The target is a protein with an Activator of Hsp90 ATPase homologue 1/2-like C-terminal domain, and the binder is a helical minibinder of 69 residues.

Target sequence: MTLIKSPVARATMLIRRPVEEVFNAFVDPTVTTRFWFSRSSGQLAPGKTVTWYWDQYGVSGEVTVTALEKNQRIAIEWPTPVEWTFTPKGNDTTFVSIVASGFTGTDDEKVAQALDSTEGFNLVISACKALLEHGIDLQLISDKNPDAAVSGT

Starting binder: MDEEFKRKLNEIVDKFKNSDDFEEGYEDFERDLKELAEEYKDSPYAQAELDAYAGMLGTFEFLFEYIER

The predicted pose of the binder on its target:
């Protein structure tokens, strides 16, 4: 496969909740852990480094916050850039965009990374929507890899 | 939990990820998801999970902007 420019992973979603609530879902780990990672060392804050844990897989990663603009934008390095934008659309609705970039390697490797990240962030943002709009705890991460080291449900 | 639904969904996703031709693979992925959605139209949890993948169709199409055709 031949690339004409470096690809990015993108996930977008209209979430029918106020922008304050949707933004907080990604900043406050008491909410985020219901749809994404299992544990965090703390809340996101400007310039802060936190550790996210996926305890079901025994892995973790450090995340450094490079921008936190209340109710508008989150930017992190993990270790490559990831950026959320939050746009109020009226009637207590929020349009969320997540963009991951900085993929490396051959053109085939960059596309594989972009596909994997696109899938992962779309599952995350969809689980967030289900939680905030309907109170449903989806297990999309486990459902994606049912034969991983974690027993099926 | 419907193990047959999860197996079918994982097969559709794996087929797309392993496609040699991204554009043809994307078209097959879209068709396969629509067929699975009709098969499980009466399952709320299956529909919620399929909605996640249906939302991804436009974002996978976005990757065409980076590929020489």
């Amino acid at each position: 496969m031949t690339l004409i420019k470096s690809p990015v992973a993108r996930a977008t979603m209209l979430i029918r909740r106020p922008v304050e609530e949707v933004f907080n879902a990604f900043v406050d780990p008491t909410v985020t852990t219901r749809f994404w990672f299992s544990r965090s060392s703390g809340q996101l804050a400007p310039g802060k480094t936190v550790t996210w844990y996926w305890d079901q897989y025994g892995v973790s990663g450090e995340v450094t916050v490079t921008a936190l603009e209340k109710n508008q934008r989150i930017a992190i390095e993990w270790p490559t850039p990831v950026e959320w934008t939050f746009t109020p659309k009226g009637n207590d609705t929020t349009f969320v965009s997540i963009v991951a970039s900085g993929f490396t390697g051959t053109d085939d490797e960059k596309v594989a990374q972009a596909l994997d990240s696109t899938e992962g962030f779309n599952l995350v943002i969809s689980a967030c929507k289900a939680l905030l709009e309907h109170g449903i705890d989806l297990q999309l991460i486990s459902d994606k890899n049912p034969d991983a080291a974690v027993s099926g449900t | 939990m419907d193990e047959e639904f999860k197996r079918k969904l994982n097969e559709i996703v794996d087929k797309f990820k392993n496609s040699d031709d991204f554009e043809e693979g994307y078209e097959d992925f879209e068709r396969d998801l629509k067929e699975l959605a009709e098969e499980y139209k009466d399952s709320p949890y299956a529909q919620a999970e399929l909605d996640a993948y249906a939302g991804m169709l436009g974002t996978f199409e976005f990757l065409f902007e980076y590929i020489e055709r």

The site comprises the target's N-terminal stretch from M1 to R10, a helical face from V111 to S126, and a patch around L140, D143 and K144. All structures and binding changes here are computed by a model, not measured. Mutated positions always belong to the binder.

Round 1. What happens with E to R at position 49 and A to V at position 52? In the third helix, E49 lies against target L140 and the like-charged D143, while A52 only grazes target L123, S126 and L140.

Result: Predicted affinity increases greatly, and this becomes the working design. R49 hydrogen bonds to the backbone of target D143, and V52 rests on target S126 and L140. Relieved repulsion and fuller packing may both contribute.

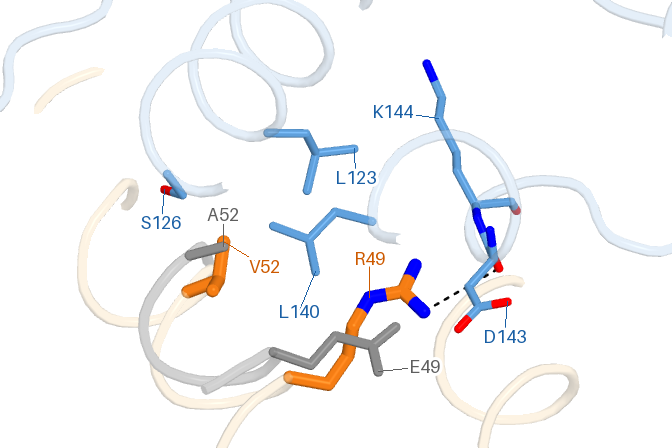
E to R at 49 and A to V at 52 near target S126, L140 and D143, with old side chains gray, new ones orange and target residues blue. Dashes in these pictures mark polar contacts in a single prediction; the text goes by what most predictions agree on, which may be fewer bonds.

Round 2. How about D to P at position 20 with Y to E at position 66? Loop residue D20 brushes target M1. Y66 lies along target K5 through V8 and hydrogen bonds to target R10 and the I4 backbone.

Result: The pair is strongly disfavored by the calculation. P20 still brushes target M1, while E66 keeps the backbone bond but loses target S6, V8 and R10. The missing ring is a plausible cause, though not isolated here.

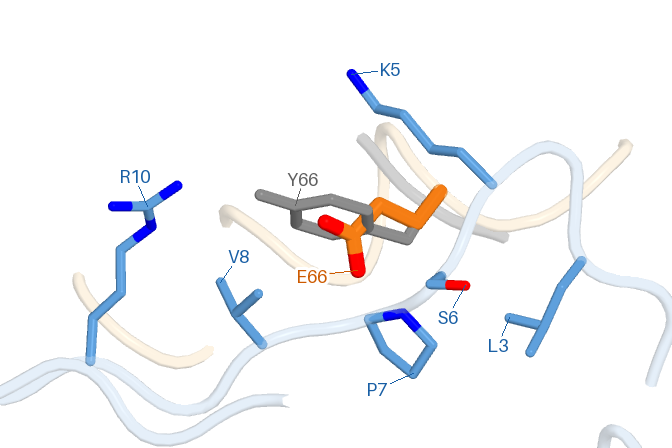
Y to E at 66 beside target K5 through V8 and R10.

Round 3. What follows from N to Q at position 10 and F to L at position 22? N10, in the first helix, hydrogen bonds to the backbone of target K144. F22, in the second, touches target M1.

Result: The variant is predicted to bind better and becomes the working design. Q10 gives up the hydrogen bond, but L22 reaches both M1 and L115 on the target. Leucine may suit this hydrophobic spot, although the credit cannot yet be divided.

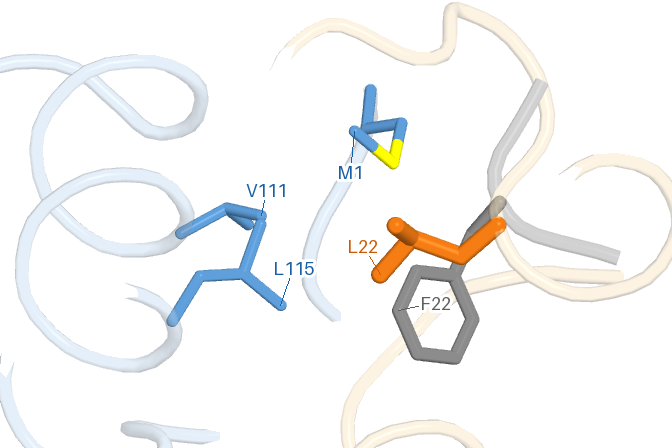
F to L at 22 with target M1, V111 and L115.

Round 4. Suppose we make L to F at position 22 and M to Q at position 56? L22 spans target M1 and L115, and M56 lies across target E119, N122 and L123.

Result: The predicted effect is strongly negative. F22 retains only target M1, and the polar Q56 only target N122. Both sites lose a leucine partner, so either could be responsible.

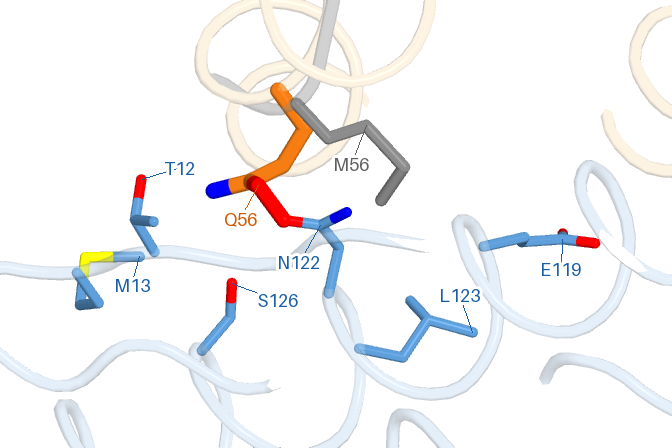
M to Q at 56 near target E119, N122 and L123.

Round 5. What about Q to Y at position 10 with Y to V at position 53? Q10 skims target K144 and N145. Y53 contacts target L123 and hydrogen bonds to target E119.

Result: This variant underperforms badly in silico. Y10 reaches target L123 and K144, but V53 has no stable partner. Valine is short and lacks a hydroxyl, a loss the new tyrosine apparently does not offset.

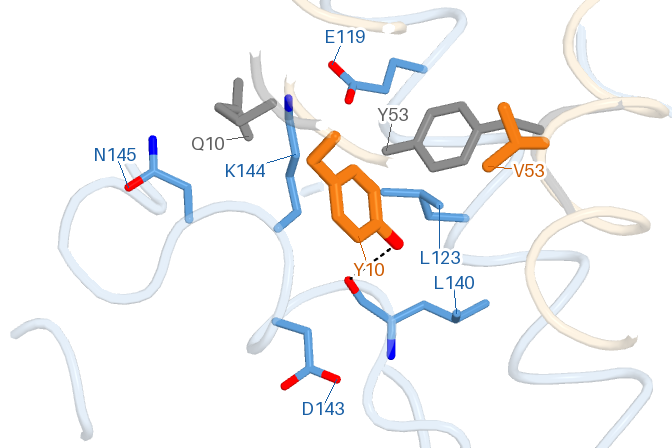
Q to Y at 10 and Y to V at 53 around target E119, L123 and K144.

Round 6. What do L to S at position 22 and I to Q at position 67 do? L22 touches target M1 and L115, while I67, in the binder's tail, lightly meets target M1 through I4.

Result: Predicted affinity decreases sharply, and the model cannot place the binder reliably. Losing two hydrophobic side chains may be the reason, but there are no trustworthy contacts to check.

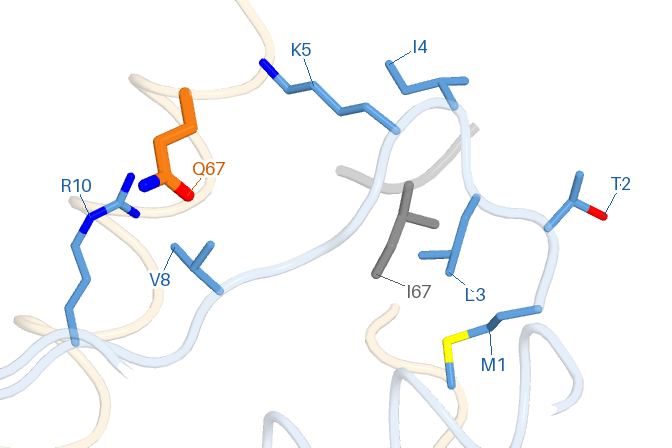
I to Q at 67 near target M1 through K5, with the variant laid onto the earlier design's pose.

Round 7. And K to E at position 6 with Y to L at position 66? K6 touches target P146 and forms a salt bridge with target D143. Y66 covers target K5 through V8.

Result: The design is predicted to bind far worse, again with an uncertain pose. An acid near target D143 and the loss of the ring at 66 are both suspects.

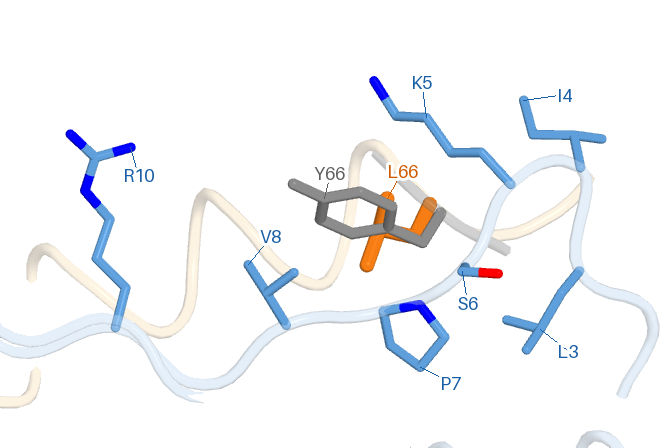
Y to L at 66 with target L3 through V8 and R10.

Round 8. How do L to F at position 63 and E to D at position 65 fare? L63 sits against target A114 and L115, and E65 makes glancing contact with target I4 and K5.

Result: The calculation disfavors the pair. D65 remains peripheral and F63 adds target T118, but binder F16 and L22 both lose target L115. The bulkier ring may unsettle its neighbors.

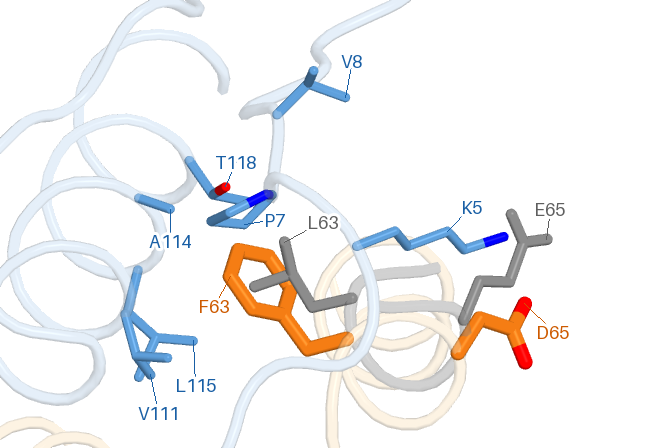
L to F at 63 and E to D at 65 near target K5, A114, L115 and T118.

Round 9. What comes of F to V at position 60 with Y to E at position 66? F60 covers target L115, T118 and E119, and Y66 follows target K5 through V8.

Result: Predicted affinity falls steeply. V60 scarcely reaches target L115, and E66 loses target S6 and V8. Removing two rings probably costs too much packing, in unknown shares.

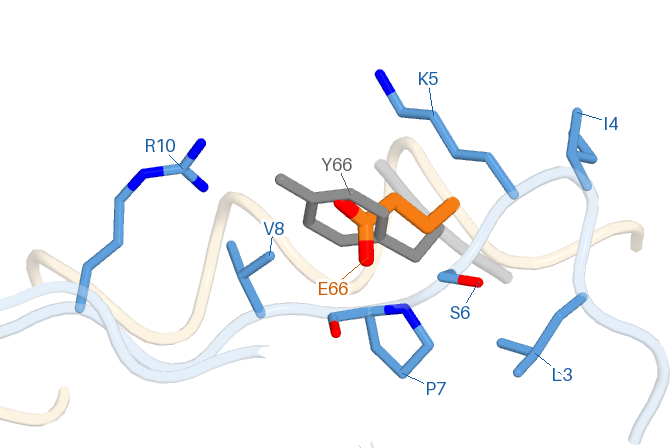
Y to E at 66 alongside target L3 through V8 and R10.

Round 10. What does M to D at position 56 do alone? M56 rests on target E119, N122 and L123.

Result: The mutation underperforms in silico. D56 makes no lasting contact with the target. Together with the earlier glutamine, this suggests the site prefers a long nonpolar chain, and aspartate may also be repelled by target E119.

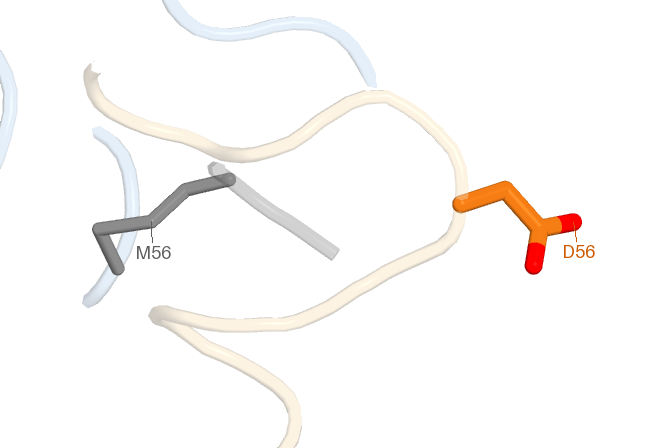
M to D at 56, with the old binder laid onto the new pose and no target residue close enough to draw.

Round 11. How does the interface respond to V to Y at position 13? V13, in the first helix, just brushes target E119.

Result: The predicted effect is large and negative. Y13 meets target E119 and hydrogen bonds to the target L115 backbone. However, binder K17 loses target D116 and its salt bridge to E119, and binder L22 loses target L115. The ring seems to displace more useful contacts than it makes.

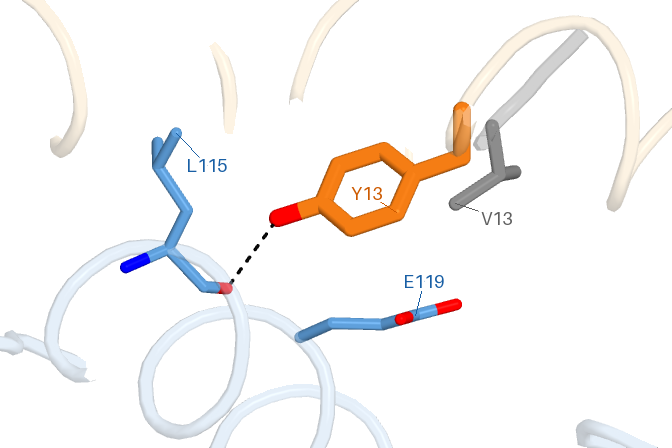
V to Y at 13 beside target L115 and E119.

Round 12. What about E to R at position 23? E23, in the second helix, has no regular contact with the target.

Result: The mutation is favored by the calculation and joins the working design. R23 has no regular target contact either, so the contacts do not explain the gain.

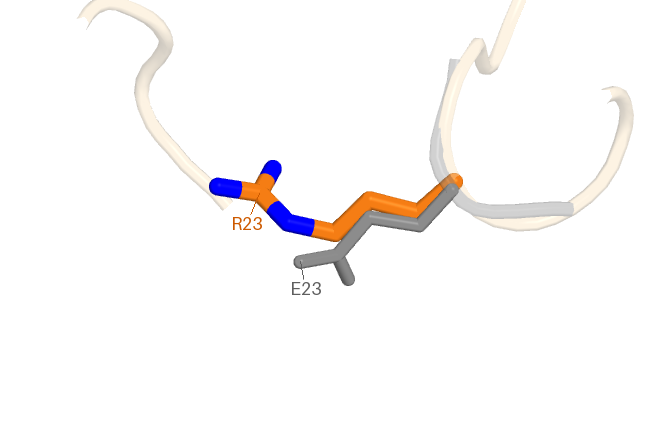
E to R at 23, with no target residue close enough to draw.

Round 13. What does Y to E at position 66 do by itself? Y66 lines target K5 through V8, and its backbone bonds to that of target I4.

Result: The variant is predicted to bind much worse. E66 forms a salt bridge with target R10 but loses the packing and the backbone bond. A charge pair apparently cannot replace the ring.

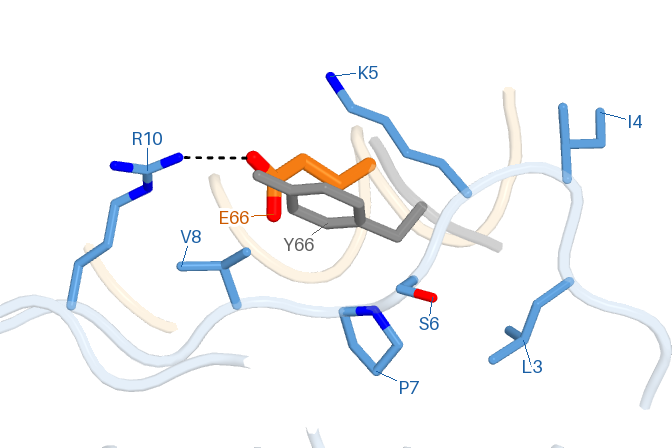
Y to E at 66 near target I4 through V8 and R10.

Round 14. What if the only mutation is L to F at position 22? L22 contacts target M1 and L115.

Result: Predicted affinity decreases. F22 touches the same two residues, so the contacts give no clear reason, though shape may matter. This supports a role for leucine in the gain of round 3.

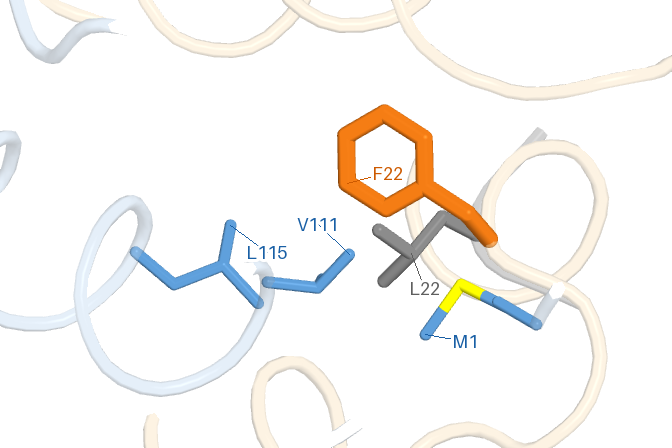
L to F at 22 near target M1, V111 and L115.

Round 15. How does Y to Q at position 66 compare? Y66 runs along target K5 through V8 and makes a backbone bond to target I4.

Result: The calculation strongly disfavors it. Q66 keeps the backbone bond, touches target K5 and P7, and hydrogen bonds to the target V8 backbone, but no longer packs against S6 or V8. Since neutral glutamine also fares poorly, the missing ring is a likelier explanation than charge.

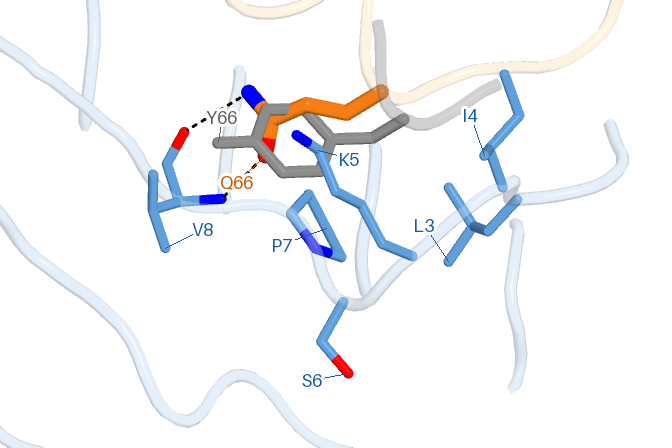
Y to Q at 66 beside target L3 through V8.

Round 16. What happens with V to A at position 52? V52 nestles against target S126 and L140.

Result: The predicted effect is negative. A52 only skims target L123, S126 and L140. Valine's extra methyl groups probably fill this space, supporting a share for V52 in the gain of round 1.

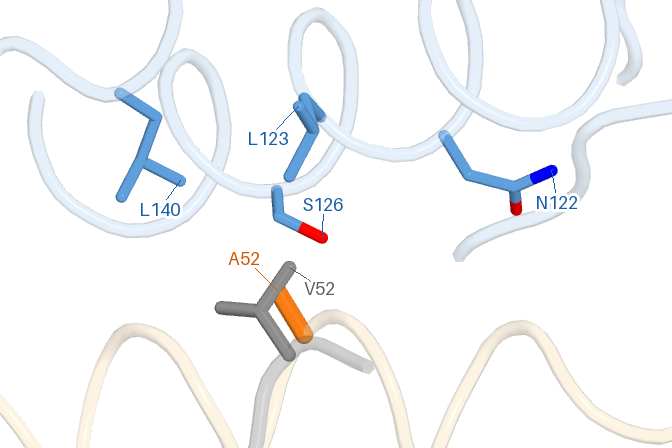
V to A at 52 with target N122, L123, S126 and L140.

The best design is therefore the working design from round 12, carrying Q10, L22, R23, R49 and V52. It is predicted to bind far better than the start, with a confidently modelled interface.

Final binder: MDEEFKRKLQEIVDKFKNSDDLREGYEDFERDLKELAEEYKDSPYAQARLDVYAGMLGTFEFLFEYIER

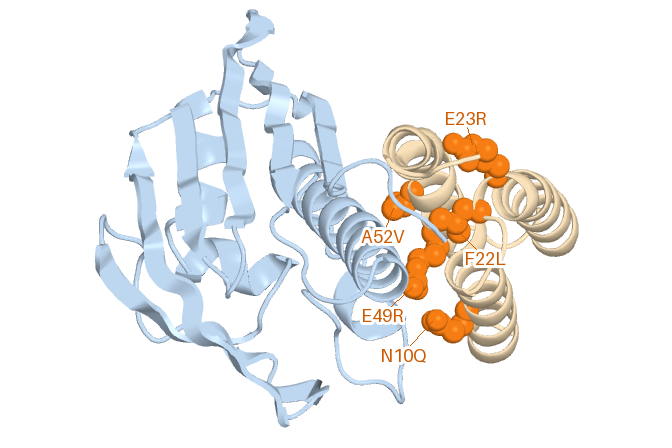
The final complex, with the target pale blue, the binder pale orange and side chains that differ from the start as orange spheres.

So what does this target want? Along its N-terminal stretch, the predictions favor tyrosine at binder position 66. On its helical face, they favor leucine at 22 by target L115, methionine at 56 by target L123, and valine at 52 between target S126 and L140. Binder Y53, F60 and L63 also line this face, though each was changed only alongside another mutation.

The target's acidic residues are met by positive side chains in the favored design: binder K17 at D116 and E119, and binder K6 and R49 at D143, none tested alone. Arginine at 23 is favored for reasons the contacts do not show.

The predictions argue against polar replacements at 56 and 66, shrinking 52, and bulky rings at 13, 22 and possibly 63. A new hydrogen bond or salt bridge is not enough in these models when it comes at the expense of existing packing.